Nanobody variants against a Bacillales HTH araC/xylS-type domain-containing protein

The target is an HTH araC/xylS-type domain-containing protein from Bacillales: MESGAFAAFEQIKSKLENAYMDHHRIEKMAEEYGISASYLRKLFLKYTGMGPKEYHMHIQNQQACRYLTFTDYPVREIAKLCGFYEEYHFSKMFKQLNGVSPTAYRSSQRTGE

The starting nanobody, numbered sequentially rather than by an antibody scheme, is: EVQLLESGGGEVQPGGSLRLSCAASGFILSLFPMSWYRQAPGKQREWVSTIYVAGNTNYAESVKGRFTISRDNAKNTLYLQMSSLRAEDTAVYYCAKVAFLGPAKSEDGVDYWGQGTLVTVKP

All structures and binding outcomes are computed predictions, not experimental measurements.

I28H replaces an isoleucine in CDR1 that rests against target Thr48. Given I28H, the variant is expected to fall short of the starting design, which remains the incumbent. No reliable bound pose emerges; the more polar histidine may be a poor substitute for an aliphatic contact.

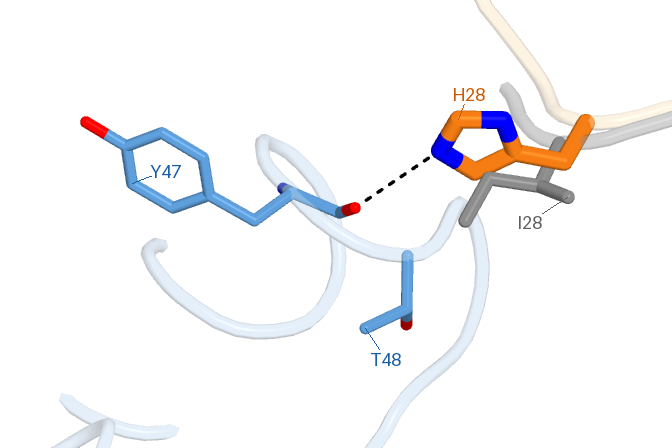
I28H near target Tyr47 and Thr48, with the old side chain gray, the new one orange and target residues blue. Throughout, dashed lines are the polar contacts of just the one model drawn; the discussion ignores those that don't recur across predictions.

N58K changes a CDR2 asparagine that has no steady contact with the target. This mutant looks like a step backward in predicted binding. The complex cannot be modelled confidently, and the contacts do not explain why.

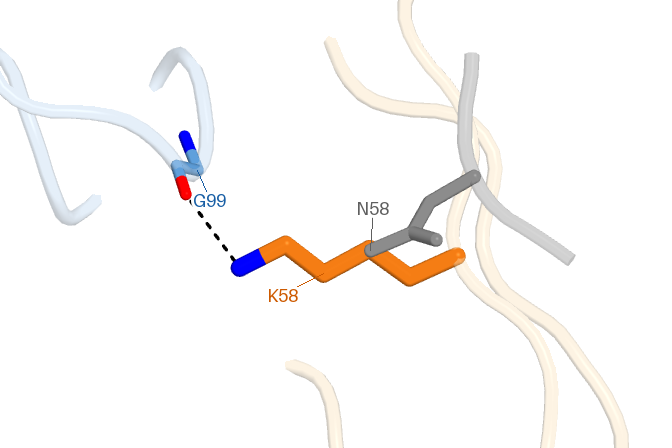
N58K beside target Gly99.

F32D+Y52W+F100Q alters an aromatic residue in each CDR. Binder Phe32 touches target Gly49 and Met50, binder Tyr52 lies along target Leu97, Asn98 and Gly99, and binder Phe100 covers target Met50, Glu54, Met57, His58 and Leu97. The variant is modelled as a severely compromised binder, with no dependable pose. Putting polar groups against methionine and leucine is a likely cost, though no mutation can be singled out.

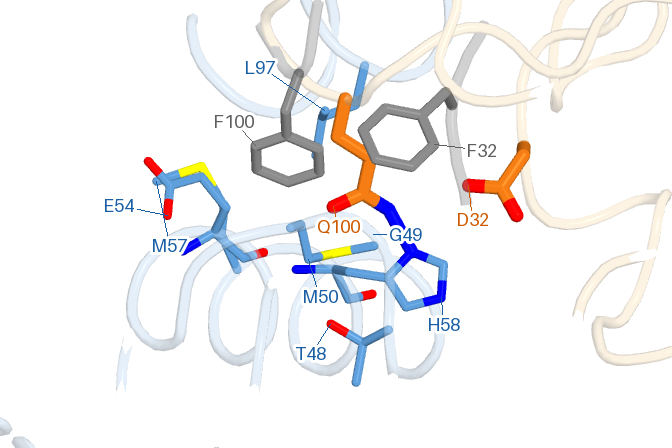
F100Q and F32D near target Gly49, Met50, Glu54, Met57, His58 and Leu97.

F32M alone changes the ring beside target Gly49 and Met50. With this mutation, the variant is expected to bind less well than the incumbent. Its placement is uncertain, but since methionine is also hydrophobic, the ring's shape or rigidity may matter.

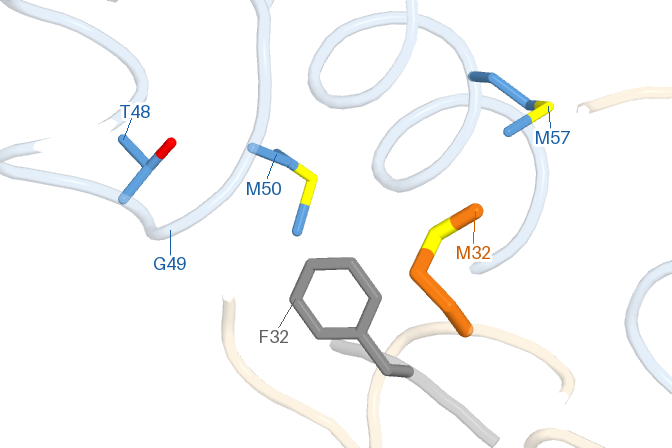
F32M with target Thr48, Gly49, Met50 and Met57.

L31F enlarges a CDR1 leucine that contacts target Thr48, Met50 and His58. The mutant looks like an improvement in predicted binding and becomes the incumbent. Binder Phe31 keeps target Met50 and His58 but gives up Thr48, while binder Phe32 loses target Gly49. A flat ring probably fits the methionine and histidine well enough to outweigh those losses.

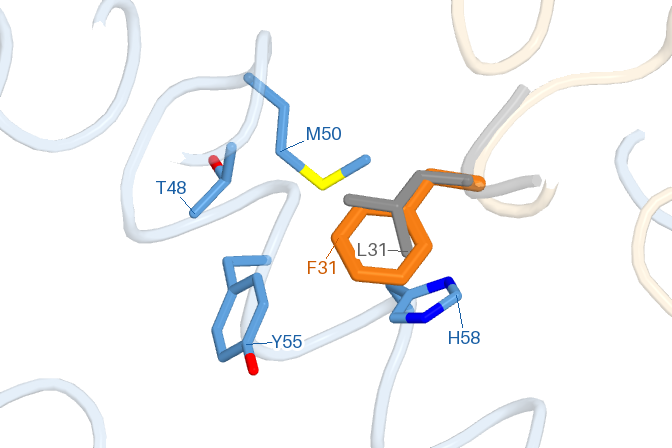
L31F among target Thr48, Met50, Tyr55 and His58.

L101F makes the same substitution in CDR3, where the leucine nestles against target Met57, Met93, Gln96 and Leu97. The variant is computed to be a much poorer binder than the incumbent. No convincing complex forms, perhaps because this site cannot accommodate a larger, rigid ring.

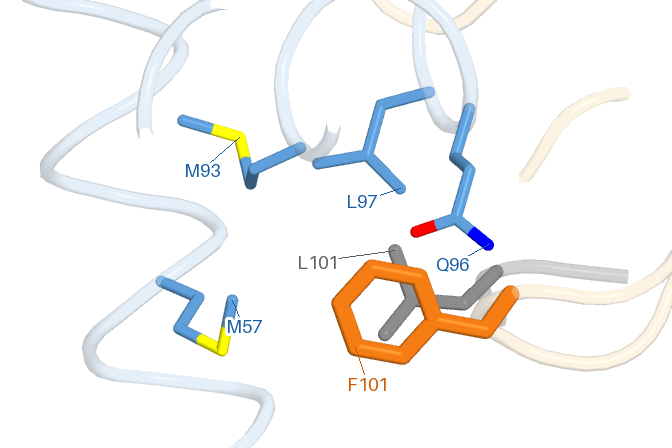
L101F among target Met57, Met93, Gln96 and Leu97.

L101G instead removes the side chain from that same patch. Given L101G, binding is expected to fall short of the incumbent's. Glycine only grazes target Gln96 and Leu97 and reaches neither methionine, suggesting that leucine fills useful hydrophobic space.

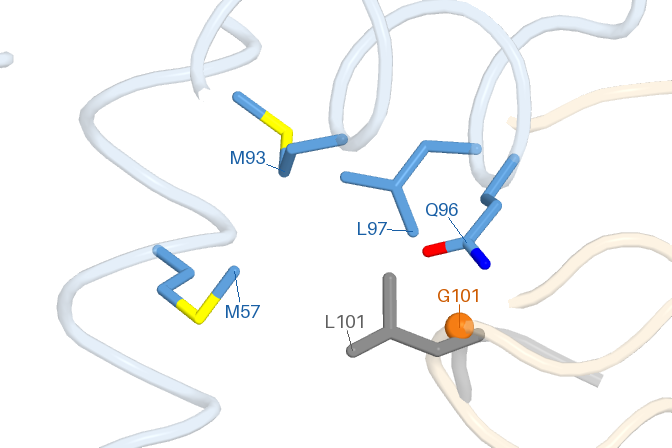
L101G with target Met57, Met93, Gln96 and Leu97.

S30F puts a ring in place of a CDR1 serine with no persistent target contact. In the prediction, this looks like a large step backward. The pose is unresolved and no lost serine contact accounts for it, although a disturbed loop conformation is possible.

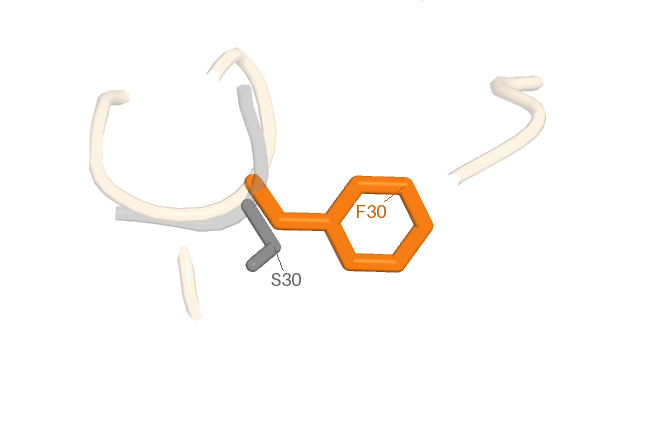
S30F, with no target residue close enough to be drawn.

Y52N shortens the CDR2 side chain lying along target Leu97, Asn98 and Gly99. The variant is modelled as a badly weakened binder. It has no trustworthy pose; asparagine is probably too small and polar to replace the ring's broad contact.

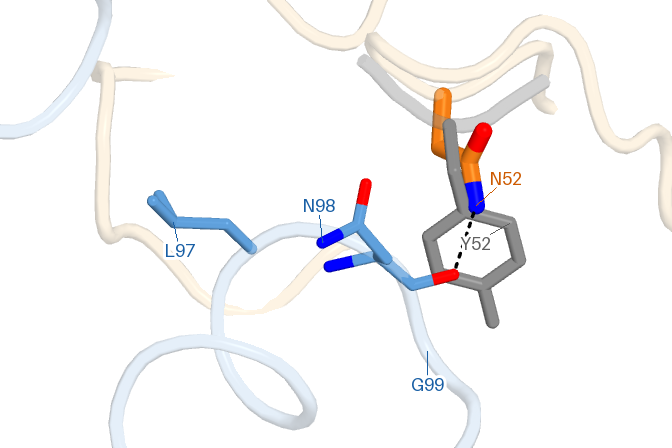
Y52N beside target Leu97, Asn98 and Gly99.

N58K+K105G+E107P combines the earlier CDR2 mutation with two in CDR3, all at positions without steady target contacts. This variant is expected to surpass the incumbent in binding, and all three mutations are carried forward. Binder Lys58 hydrogen-bonds to the backbone of target Gly99, while binder Gly105 and Pro107 make no lasting contact. Because N58K alone fares worse in the starting design, any benefit from that bond may depend on binder Phe31 or an altered CDR3 conformation.

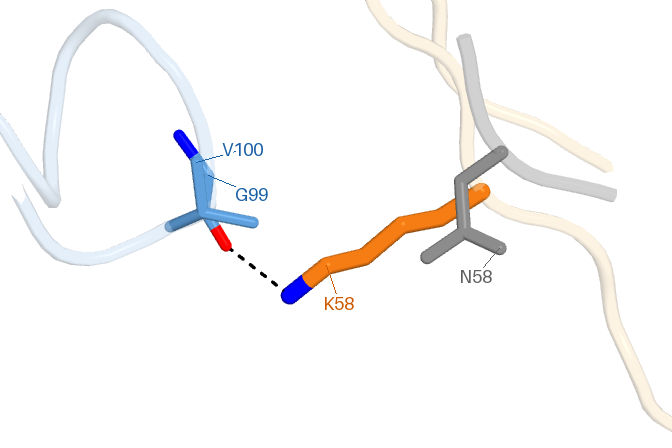
N58K beside target Gly99 and Val100.

F31P+P33I+V53I changes the ring on target Met50 and His58, a proline that brushes target Gln96 and Leu97, and a valine that both packs against Leu97 and shares a backbone hydrogen bond with it. The mutant looks like a major setback for predicted binding. Binder Pro31 and Ile53 retain the old contacts, Ile33 meets target Leu97, and binder Phe32 regains target Gly49. However, binder Ala54 loses its hydrogen bond and packing with target Asn98. That loss and the missing aromatic surface are both plausible causes.

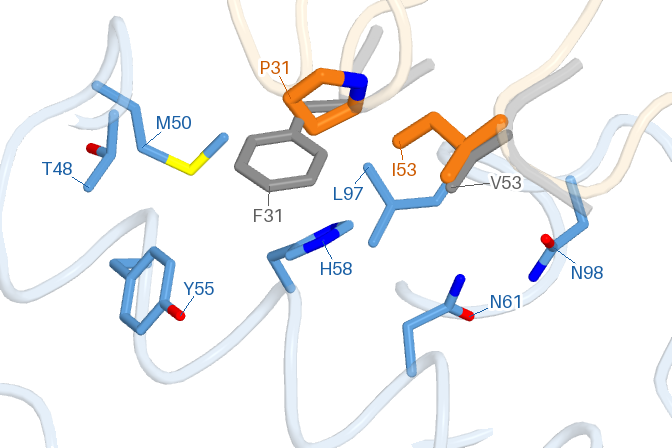
V53I and F31P near target Met50, His58, Leu97 and Asn98.

P33L+F100R+L101T replaces the same lightly engaged proline, the CDR3 ring spanning target Met50, Glu54, Met57, His58 and Leu97, and the leucine now touching target Met57, Gln96 and Leu97. The variant is computed to be a greatly impaired binder, without a credible docked arrangement. Charged and polar replacements probably suit this largely hydrophobic surface poorly, even with target Glu54 nearby.

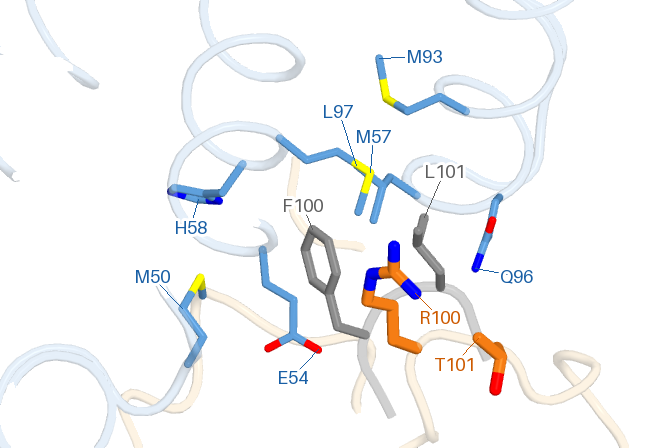
F100R and L101T near target Met50, Glu54, Met57, Gln96 and Leu97.

F31L+A54S restores leucine against target Met50 and His58 and adds a hydroxyl to binder Ala54, which touches target Asn98 and Tyr105 and makes a backbone hydrogen bond to Asn98. Given this pair, binding is expected to fall far short of the incumbent's. Binder Leu31 keeps both partners, but Ser54 retains only packing with target Asn98, and binder Val53 stops packing against target Leu97. The hydroxyl may unsettle a close CDR2 fit, though its effect cannot be separated from losing the ring.

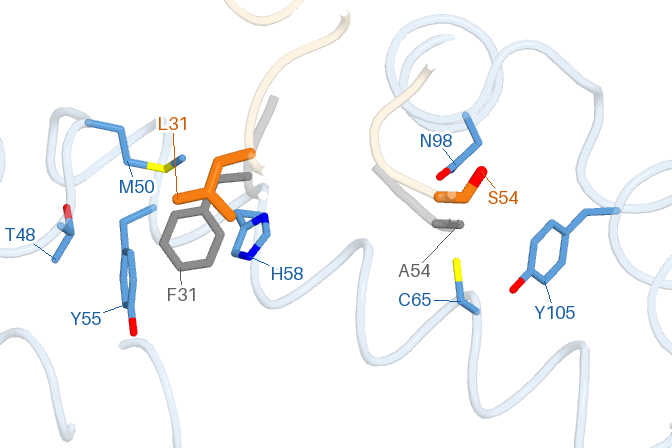
F31L and A54S near target Met50, His58, Asn98 and Tyr105.

F31L+V53I+K58N alters the ring on target Met50 and His58, the valine on target Leu97, and the lysine bonded to target Gly99. This looks like a big step backward in predicted affinity. No pose is assigned with confidence. Reversing two retained mutations may contribute, as may the extra bulk of isoleucine.

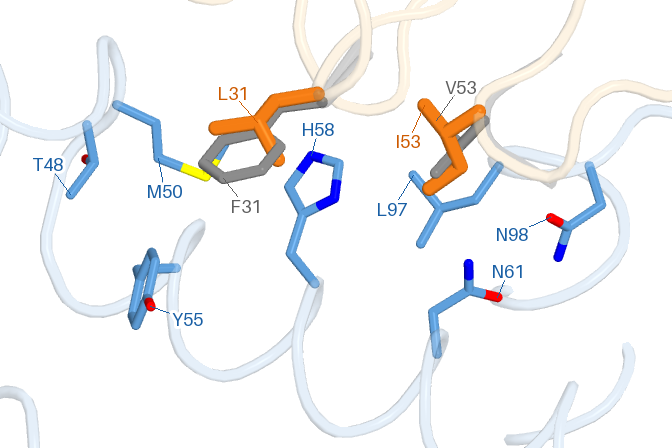
F31L and V53I near target Met50, His58, Leu97 and Asn98.

F31M+A54G+K58N changes that same ring and lysine, along with the alanine against target Asn98 and Tyr105. The variant is modelled as a weaker binder than the incumbent. Binder Met31 reaches target Met50, Tyr55 and His58. Binder Gly54 keeps the backbone bond to target Asn98 but loses its packing, and binder Asn58 makes no stable contact. The CDR2 losses plausibly outweigh anything methionine adds.

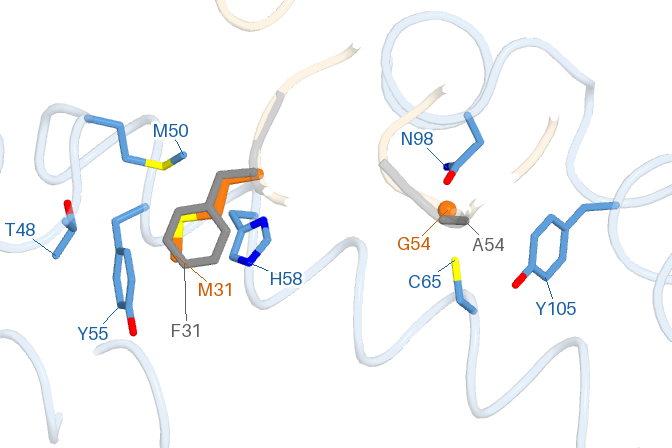
F31M and A54G near target Met50, Tyr55, His58, Asn98 and Tyr105.

N56I+P103D replaces a CDR2 asparagine that hydrogen-bonds to the backbone of target Asn98 and a CDR3 proline with no regular target contact. With these mutations, the variant is expected to bind better than the incumbent, and it takes over. Binder Ile56 trades the bond for packing against target Val100 and Tyr105, binder Asp103 has no steady partner, and binder Ala54 stops packing against target Asn98. The new hydrophobic contact is a likely benefit, but neither mutation is tested alone.

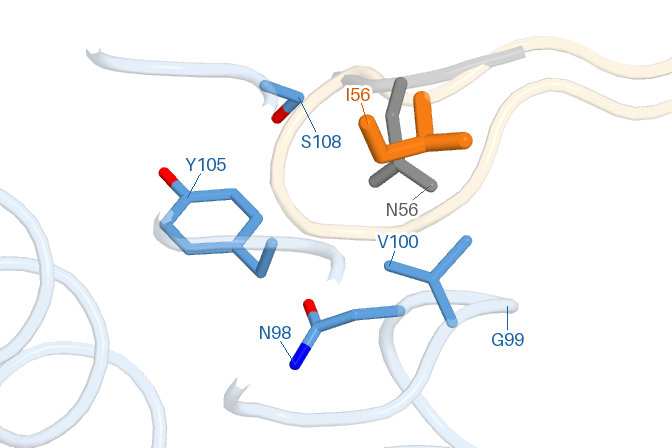
N56I near target Asn98, Val100 and Tyr105.

The best design overall carries L31F+N56I+N58K+P103D+K105G+E107P and is predicted to bind far better than the starting nanobody: EVQLLESGGGEVQPGGSLRLSCAASGFILSFFPMSWYRQAPGKQREWVSTIYVAGITKYAESVKGRFTISRDNAKNTLYLQMSSLRAEDTAVYYCAKVAFLGDAGSPDGVDYWGQGTLVTVKP

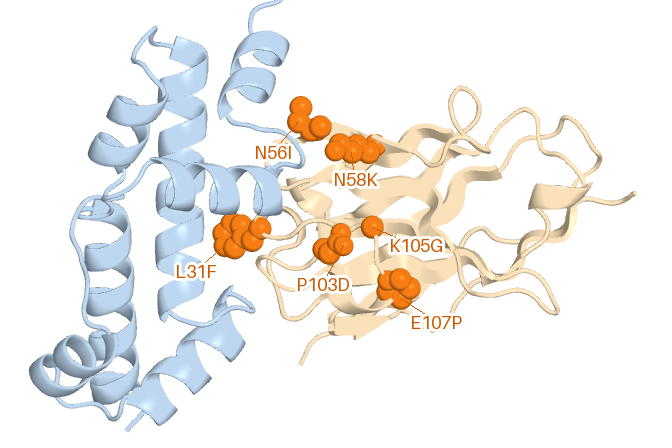
The whole final complex, with the target pale blue, the binder pale orange and side chains that differ from the start as orange spheres.

The predictions favor a binder that covers the target's Met50, Met57, His58 and Leu97 surface with well-fitted hydrophobic side chains. In the binder, this means phenylalanine at 31 and 32 and leucine at 101, where both a ring and glycine fare worse. Binder Phe100 spans this surface and appears worth keeping, although it is changed only in combinations. In the best design, binder Phe31 also reaches target Tyr55, and binder Leu101 makes a backbone hydrogen bond to target Gln96.

Along target Leu97 to Val100 and Tyr105, the favored CDR2 has an aromatic Tyr52, compact Val53 and Ala54 making backbone hydrogen bonds, a hydrophobic Ile56 and, in this background, Lys58 reaching the backbone of target Gly99. The predictions argue against polar or charged replacements at the hydrophobic contacts, histidine at binder position 28, a bulky ring at 30, and combinations that disrupt the bond between binder Ala54 and target Asn98.